Q: What surface of the target, a Nif11 domain-containing protein from Cyanophyceae, does this nanobody cover?
Target sequence: MSQKSVIDFYKTCSQNPHLIENLKQKNFPELILMTRMMGYDFTGEELAATVGAMEVYTITQKMGEAIDAYSSLWPKMWGKSRLEYIINELFNNLSNEELLQLFPEIN
Starting nanobody: QVQLQESGGGLVQAGGSLKLSCTASGLTSSIVLMGWFRQIARKKREFVASIIVMSGIINYLDSVKGRFIISRDDAKNTLYLQMNSLKPEDTAVYYCAAKAGLKGISDPELYDYWGQGTQVTVSS

Structure prediction before any mutation:
């Protein structure tokens, strides 16, 4: 139950490409169940908040784009967890310093 | 295969409203962004609005902010563009588009998939 648990999961994924391959086709509910079975204790809301923080930071601080509005947080339209996107486009592009800035409690 | 189909265009008086729909099928987990572009004949496609699929972060063209609202219905695999306070300069063919990757939110050349377009005509 923490952003630390989400970040720990993403660190594991970043270090284990086979894990990404095994999980990349899971939908969002399936991913949450799988991460629980692996011993992670985060909720879907904690996952969503962590991804959202990384996206906002990436868009505004790394890409220099504005954010004009938000829609509902988790689109069910496509059902995908999008793990590959999260790791490759968001997490792996953040330094340890940036991660501590975004998520001070992961220390 | 990703397929996008727009509907809802038509003729409307200035100050009026229209709601465009984009029904999507075959979307893959690699699709990160969806958006609306518009094109006046023989000009480049102009960015109108976008949404990041996962988080719902939205960007707008400055000239449509406060008048246009992008939204979605996940159960119907449908993206919407509510267009209010329409002006004659909003007259264009409106396209739904989708892309992999986060870079180039407003760059039509970086969008991989496109619908056929729907005509919106705003009379004075």
């Amino acid at each position: 139950m923490s952003q630390k648990s989400v970040i720990d999961f993403y660190k594991t994924c970043s270090q284990n490409p086979h894990l990404i391959e095994n999980l990349k086709q899971k939908n969002f509910p399936e991913l949450i169940l799988m991460t629980r079975m692996m011993g992670y204790d985060f909720t879907g809301e904690e996952l969503a908040a962590t991804v959202g923080a990384m996206e906002v930071y990436t868009i505004t601080q790394k890409m220099g784009e504005a954010i004009d509005a938000y829609s509902s947080l988790w689109p069910k339209m496509w059902g995908k967890s999008r793990l590959e996107y999260i790791i490759n486009e968001l997490f792996n592009n953040l330094s340890n310093e940036e991660l501590l800035q975004l998520f001070p409690e992961i220390n | 295969q990703v397929q996008l189909q727009e509907s809802g265009g038509g003729l409307v008086q200035a100050g009026g409203s229209l709601k465009l729909s984009c029904t999507a099928s075959g979307l893959t987990s690699s699709i990160v962004l969806m958006g609306w572009f518009r094109q006046i004949a023989r000009k480049k496609r102009e960015f109108v609005a976008s949404i990041i699929v996962m988080s719902g972060i939205i960007n707008y063209l400055d000239s449509v902010k406060g008048r246009f609202i992008i939204s979605r219905d996940d159960a119907k695999n449908t993206l919407y563009l509510q267009m209010n306070s329409l002006k004659p300069e909003d007259t264009a063919v409106y396209y739904c588009a989708a892309k992999a990757g986060l870079k180039g939110i407003s760059d039509p050349e970086l969008y991989d998939y496109w619908g056929q377009g729907t005509q919106v005509t705003v009379s004075s």

A: It covers parts of several helices and the short strand and loops between them, from the target's Val51 to Glu89. The nanobody's CDR2 runs along the strand, while CDR1 and CDR3 reach neighboring patches. Numbering is sequential along each chain. All structures and outcomes here are computed predictions, untested by experiment.

Q: Does a nanobody with Ser29Ala and Ser55Gly bind more or less avidly?

A: Far less avidly, by prediction, with no reliable binding mode. Ser29 in CDR1 rests against the target's Lys80 and hydrogen-bonds through its backbone to Arg82, while Ser55 in CDR2 hydrogen-bonds to the target's Glu55. Both hydroxyls go at once, so this step cannot separate their effects.

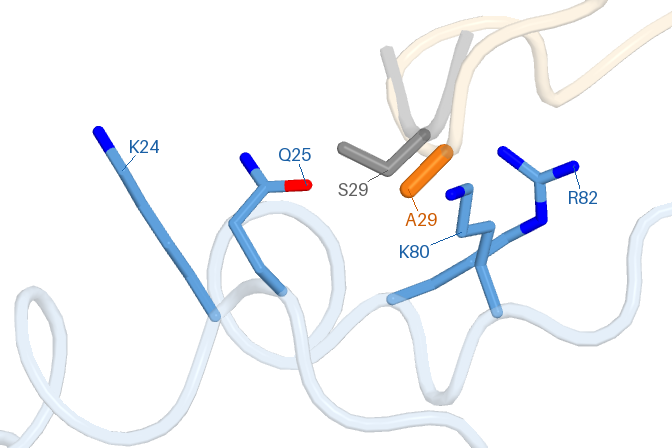
Ser29Ala is overlaid on the earlier pose near the target's Lys80 and Arg82, with the old side chain gray, the new one orange and target residues blue. Only one of the repeated predictions is pictured each time, with dashes for its possible hydrogen bonds; the discussion ignores those that don't recur across predictions.

Q: Would Leu102Ile strengthen the grip?

A: No, the predicted grip weakens greatly, and the placement becomes uncertain. Leu102 in CDR3 lies against the target's Met63, its backbone bonded to Glu89. Isoleucine is similarly hydrophobic but branches nearer the backbone, so shape probably matters here.

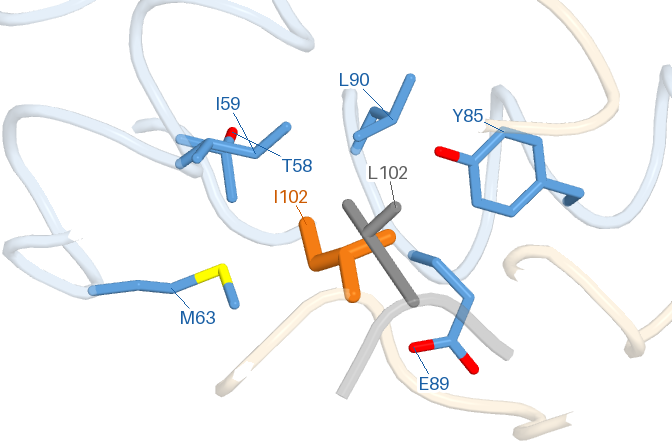
Leu102Ile is shown near the target's Met63 and Glu89.

Q: What would you anticipate from Ile52Tyr?

A: Essentially no predicted change. Both side chains at this CDR2 position touch the target's Ile59. CDR2 gains contacts with the target's Glu55 and Val56, while CDR3 loses some with Glu89 and Met63, which may cancel out. The parent sequence keeps Ile52.

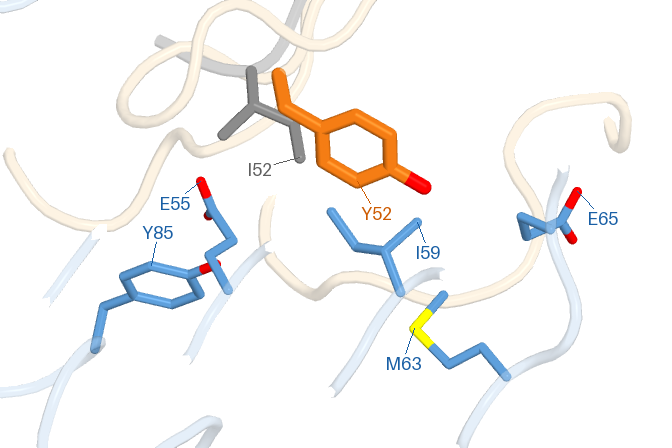
Ile52Tyr is shown beside the target's Ile59.

Q: Up, down or flat: how does Ser55Gly alone affect binding?

A: Sharply down in the prediction, with no dependable pose. Glycine lacks the hydroxyl that can bond to the target's Glu55, and it may also loosen the loop. This substitution could account for the first step's result by itself.

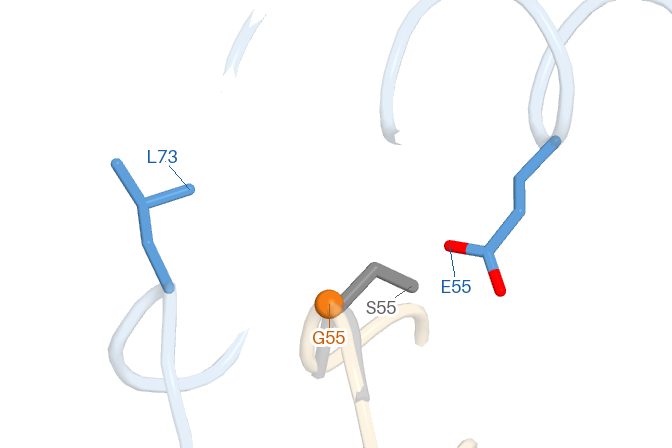
Ser55Gly is overlaid on the earlier pose near the target's Glu55 and Leu73.

Q: Does Ile105Lys bind more or less avidly?

A: More avidly, as modelled. This CDR3 residue trades hydrophobic contact with the target's Met63 for a salt bridge to Glu65. The charge pairing seems to outweigh that loss, along with losing the nanobody's Ser29 bond to Arg82 and its Ile52 contact with Ile59. This becomes the parent sequence.

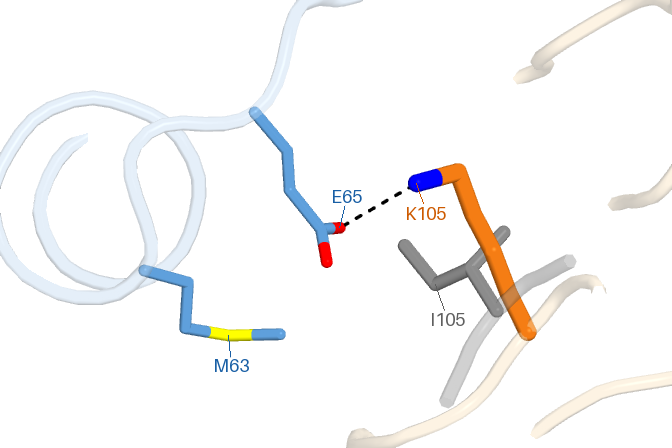
Ile105Lys is shown near the target's Met63 and Glu65.

Q: Would Ile31Met with Leu102His tighten the hold?

A: No, the computed hold is much weaker, and no clear arrangement emerges. The backbone of Ile31 in CDR1 bonds to the target's Arg82, and Leu102 now touches the target's Ile59 as well as Met63. A polar histidine may suit that oily patch poorly, though Met31 could contribute.

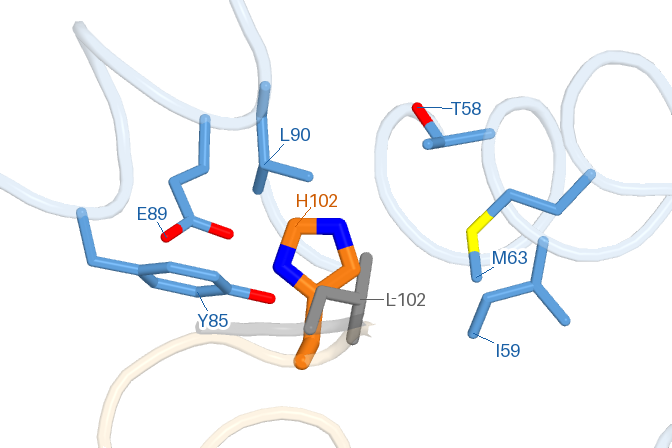
Leu102His is overlaid on the earlier pose near the target's Ile59, Met63 and Glu89.

Q: What do you expect from Lys103Leu with Lys105Pro?

A: A large predicted decline, leaving the pose unresolved. Lys103 only grazes the target's Met63, but Lys105 supplies the salt bridge to Glu65. Proline cannot make that bridge and constrains the backbone, making it the likelier cause.

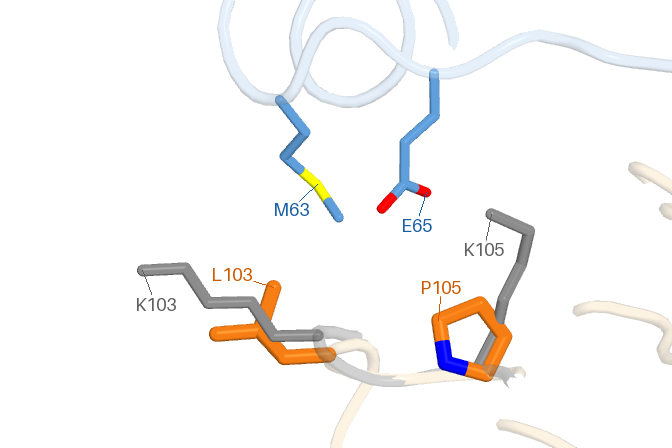
Lys103Leu and Lys105Pro are overlaid on the earlier pose near the target's Met63 and Glu65.

Q: Up, down or flat for Ser29Gln with Val32Ile?

A: Up, by prediction. In CDR1, the longer Gln29 retains contact with the target's Lys80 and reaches Lys24. Ile32, one carbon larger than valine, keeps the target's Tyr85 and adds Arg82. The nanobody's Leu102 also meets Tyr85. Fuller packing plausibly explains the gain, though neither substitution can be credited alone. Both enter the parent sequence.

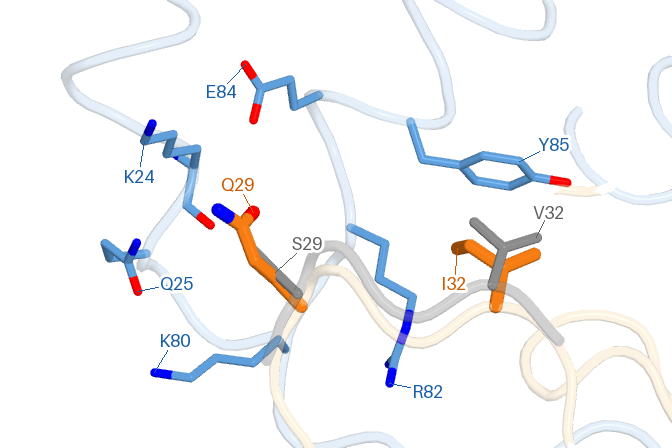
Ser29Gln and Val32Ile are shown near the target's Lys24, Lys80, Arg82 and Tyr85.

Q: Is binding more or less avid with Ile31Thr and Asn59Tyr?

A: Less avid, as computed. Thr31 preserves the backbone bond to the target's Arg82. In CDR2, Tyr59 gives up asparagine's hydrogen bond to the backbone of the target's Ala66 and leans on the target's Ile59 instead. The nanobody's Leu102 shifts from Tyr85 to Ile59, and its Gln29 gains two hydrogen bonds. The lost Ala66 bond may matter, but these mixed changes leave the cause unclear.

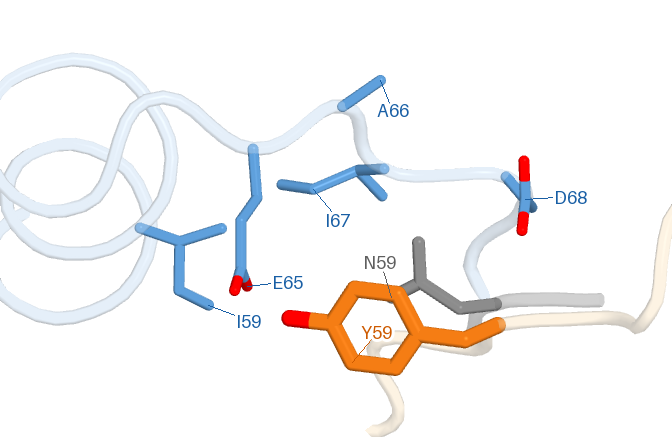
Asn59Tyr is shown near the target's Ile59 and Ala66.

Q: Would Met54Ala firm up the grip?

A: No, the modelled grip is far weaker, without a trustworthy pose. Met54 in CDR2 nestles among the target's Val51, Arg82, Tyr85 and Ile86. Alanine's single methyl group probably leaves this largely hydrophobic pocket unfilled.

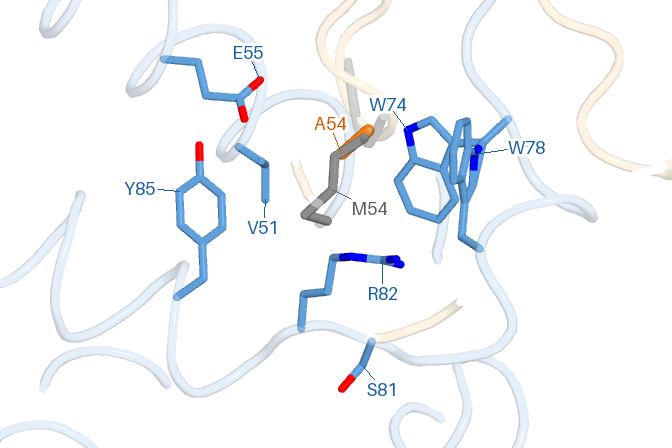
Met54Ala is overlaid on the earlier pose near the target's Val51, Arg82 and Tyr85.

Q: What outcome would Leu27Phe with Gly56Tyr bring?

A: A steep predicted decline, with the nanobody's position in doubt. Leu27 in CDR1 touches the target's Met77, and Gly56 in CDR2 bonds backbone to backbone with the target's Ser71. That close approach may leave no room for tyrosine, although the effect of Phe27 is unknown.

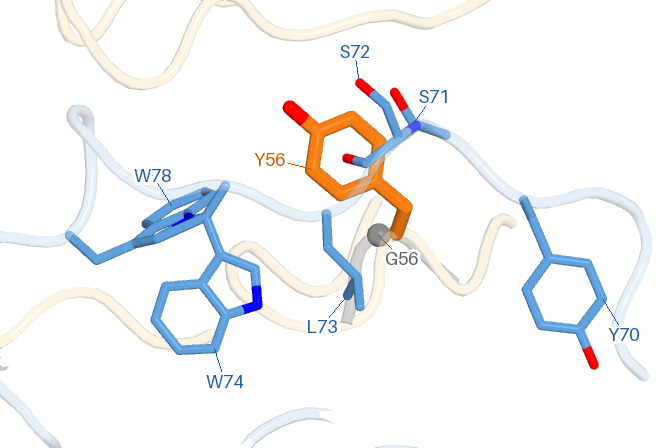
Gly56Tyr is overlaid on the earlier pose near the target's Tyr70, Ser71 and Ser72.

Q: Up, down or flat for Ile58Thr with Lys103Val?

A: Far down, as modelled, and no convincing complex forms. Ile58 in CDR2 pairs its backbone with the target's Asp68 and Ala69 and covers Ala69, Tyr70 and Ser71. The smaller, polar threonine may cover that strand poorly. Lys103 has little contact to lose, but its substitution cannot be excluded as a cause.

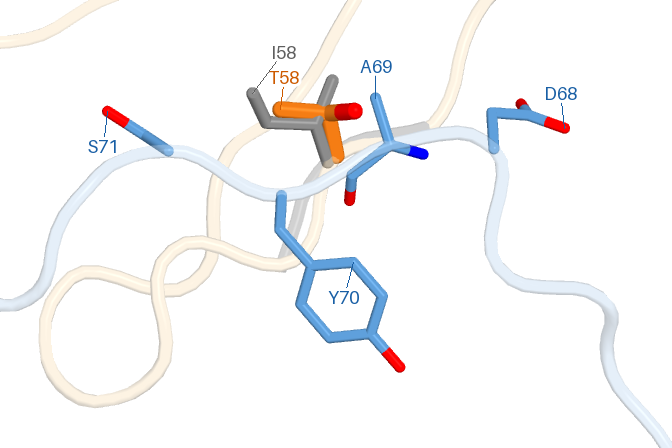
Ile58Thr is overlaid on the earlier pose along the target's Asp68 to Ser71.

Q: Do Gln29Ile and Ile31Tyr make binding more or less avid?

A: Much less avid, the prediction says, with no settled pose. Isoleucine lacks the reach and polar tip that Gln29 offers the target's Lys24 and Lys80. A bulky Tyr31 might also disturb the backbone bond to the target's Arg82.

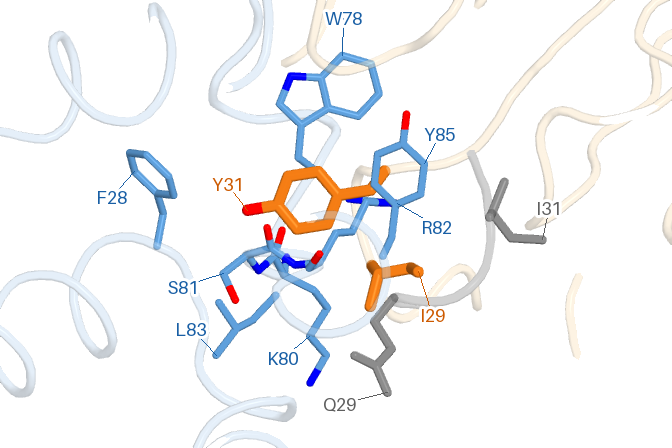
Gln29Ile and Ile31Tyr are overlaid on the earlier pose near the target's Trp78, Lys80 and Arg82.

Q: Would Met54Leu with Ile58Tyr strengthen the hold?

A: No, the predicted hold weakens greatly. Leu54 keeps the target's Arg82 and Tyr85 but exchanges Val51 and Ile86 for Trp74 and Met77. Tyr58 keeps its backbone pairing but loses contact with the target's Ser71, as does Gly56. The nanobody's Arg72 also comes near the target's like-charged Arg82. Together, the substitutions appear to unseat CDR2.

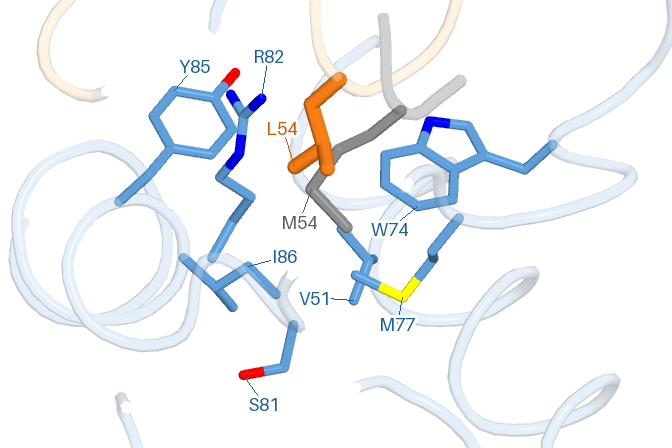
Met54Leu is shown among the target's Val51, Trp74, Met77, Arg82, Tyr85 and Ile86.

Q: What would you anticipate from Ile31Tyr with Ile51Tyr?

A: A large computed decline, with the docking uncertain. Ile31 bonds through its backbone to the target's Arg82, while Ile51 in CDR2 merely brushes Ser71. The contacts explain little here, though either ring might distort its loop.

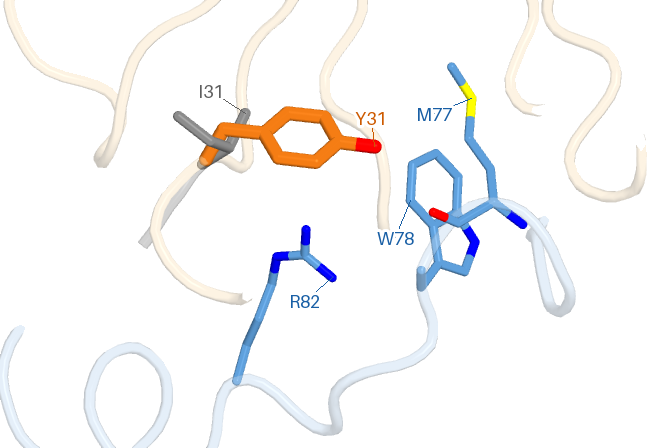
Ile31Tyr is overlaid on the earlier pose near the target's Met77, Trp78 and Arg82.

Q: Up, down or flat for Ile32Val with Met54Glu?

A: Steeply down, by prediction, with no credible pose. Val32 may give up contact with the target's Arg82, but earlier designs tolerate it. Suspicion therefore falls on Glu54, which would put a charge beside the target's hydrophobic Val51 and Ile86.

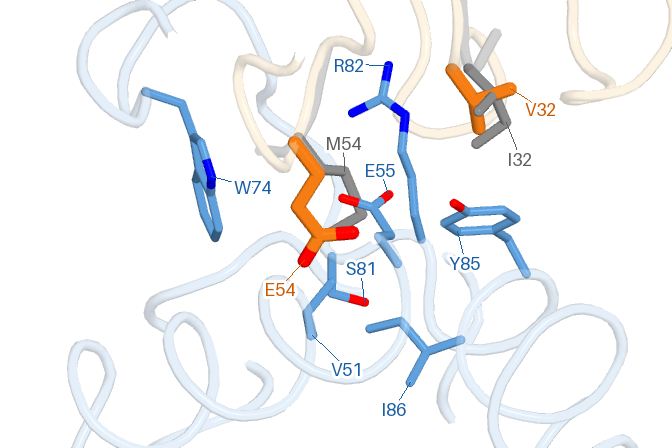
Met54Glu and Ile32Val are overlaid on the earlier pose near the target's Val51, Arg82, Tyr85 and Ile86.

Q: Which design comes out best?

A: The one carrying Ser29Gln, Val32Ile and Ile105Lys. It is predicted to bind far better than the starting nanobody, with moderate confidence in the interface.
Final nanobody: QVQLQESGGGLVQAGGSLKLSCTASGLTQSIILMGWFRQIARKKREFVASIIVMSGIINYLDSVKGRFIISRDDAKNTLYLQMNSLKPEDTAVYYCAAKAGLKGKSDPELYDYWGQGTQVTVSS

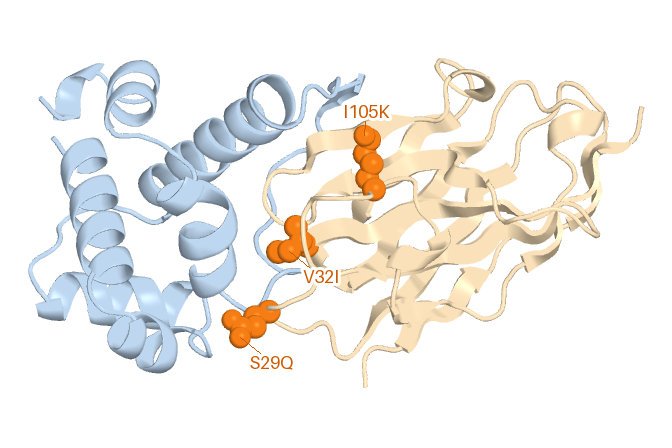
The final complex shows the target in pale blue and the nanobody in pale orange, with the side chains of Gln29, Ile32 and Lys105 as orange spheres.

Q: What does this target want from a binder?

A: The predictions favor an intact CDR2: Met54 filling the hydrophobic pocket, Ser55 bonding to the target's Glu55, and Gly56, Ile58 and Asn59 following the target's backbone from Ala66 to Ser71. In CDR3, they favor leucine at 102 against the target's Met63 and Tyr85, and a positive charge at 105 facing Glu65. In CDR1, they favor a long polar Gln29 together with hydrophobic Ile32, while Ile31 holds its backbone toward the target's Arg82.

They argue against shrinking the nanobody's Met54, removing the hydroxyl at 55 or moving the branch at 102. Less certainly, since these come in pairs, they discourage charge at 54, proline at 105 and aromatic rings at 31, 56, 58 and 59.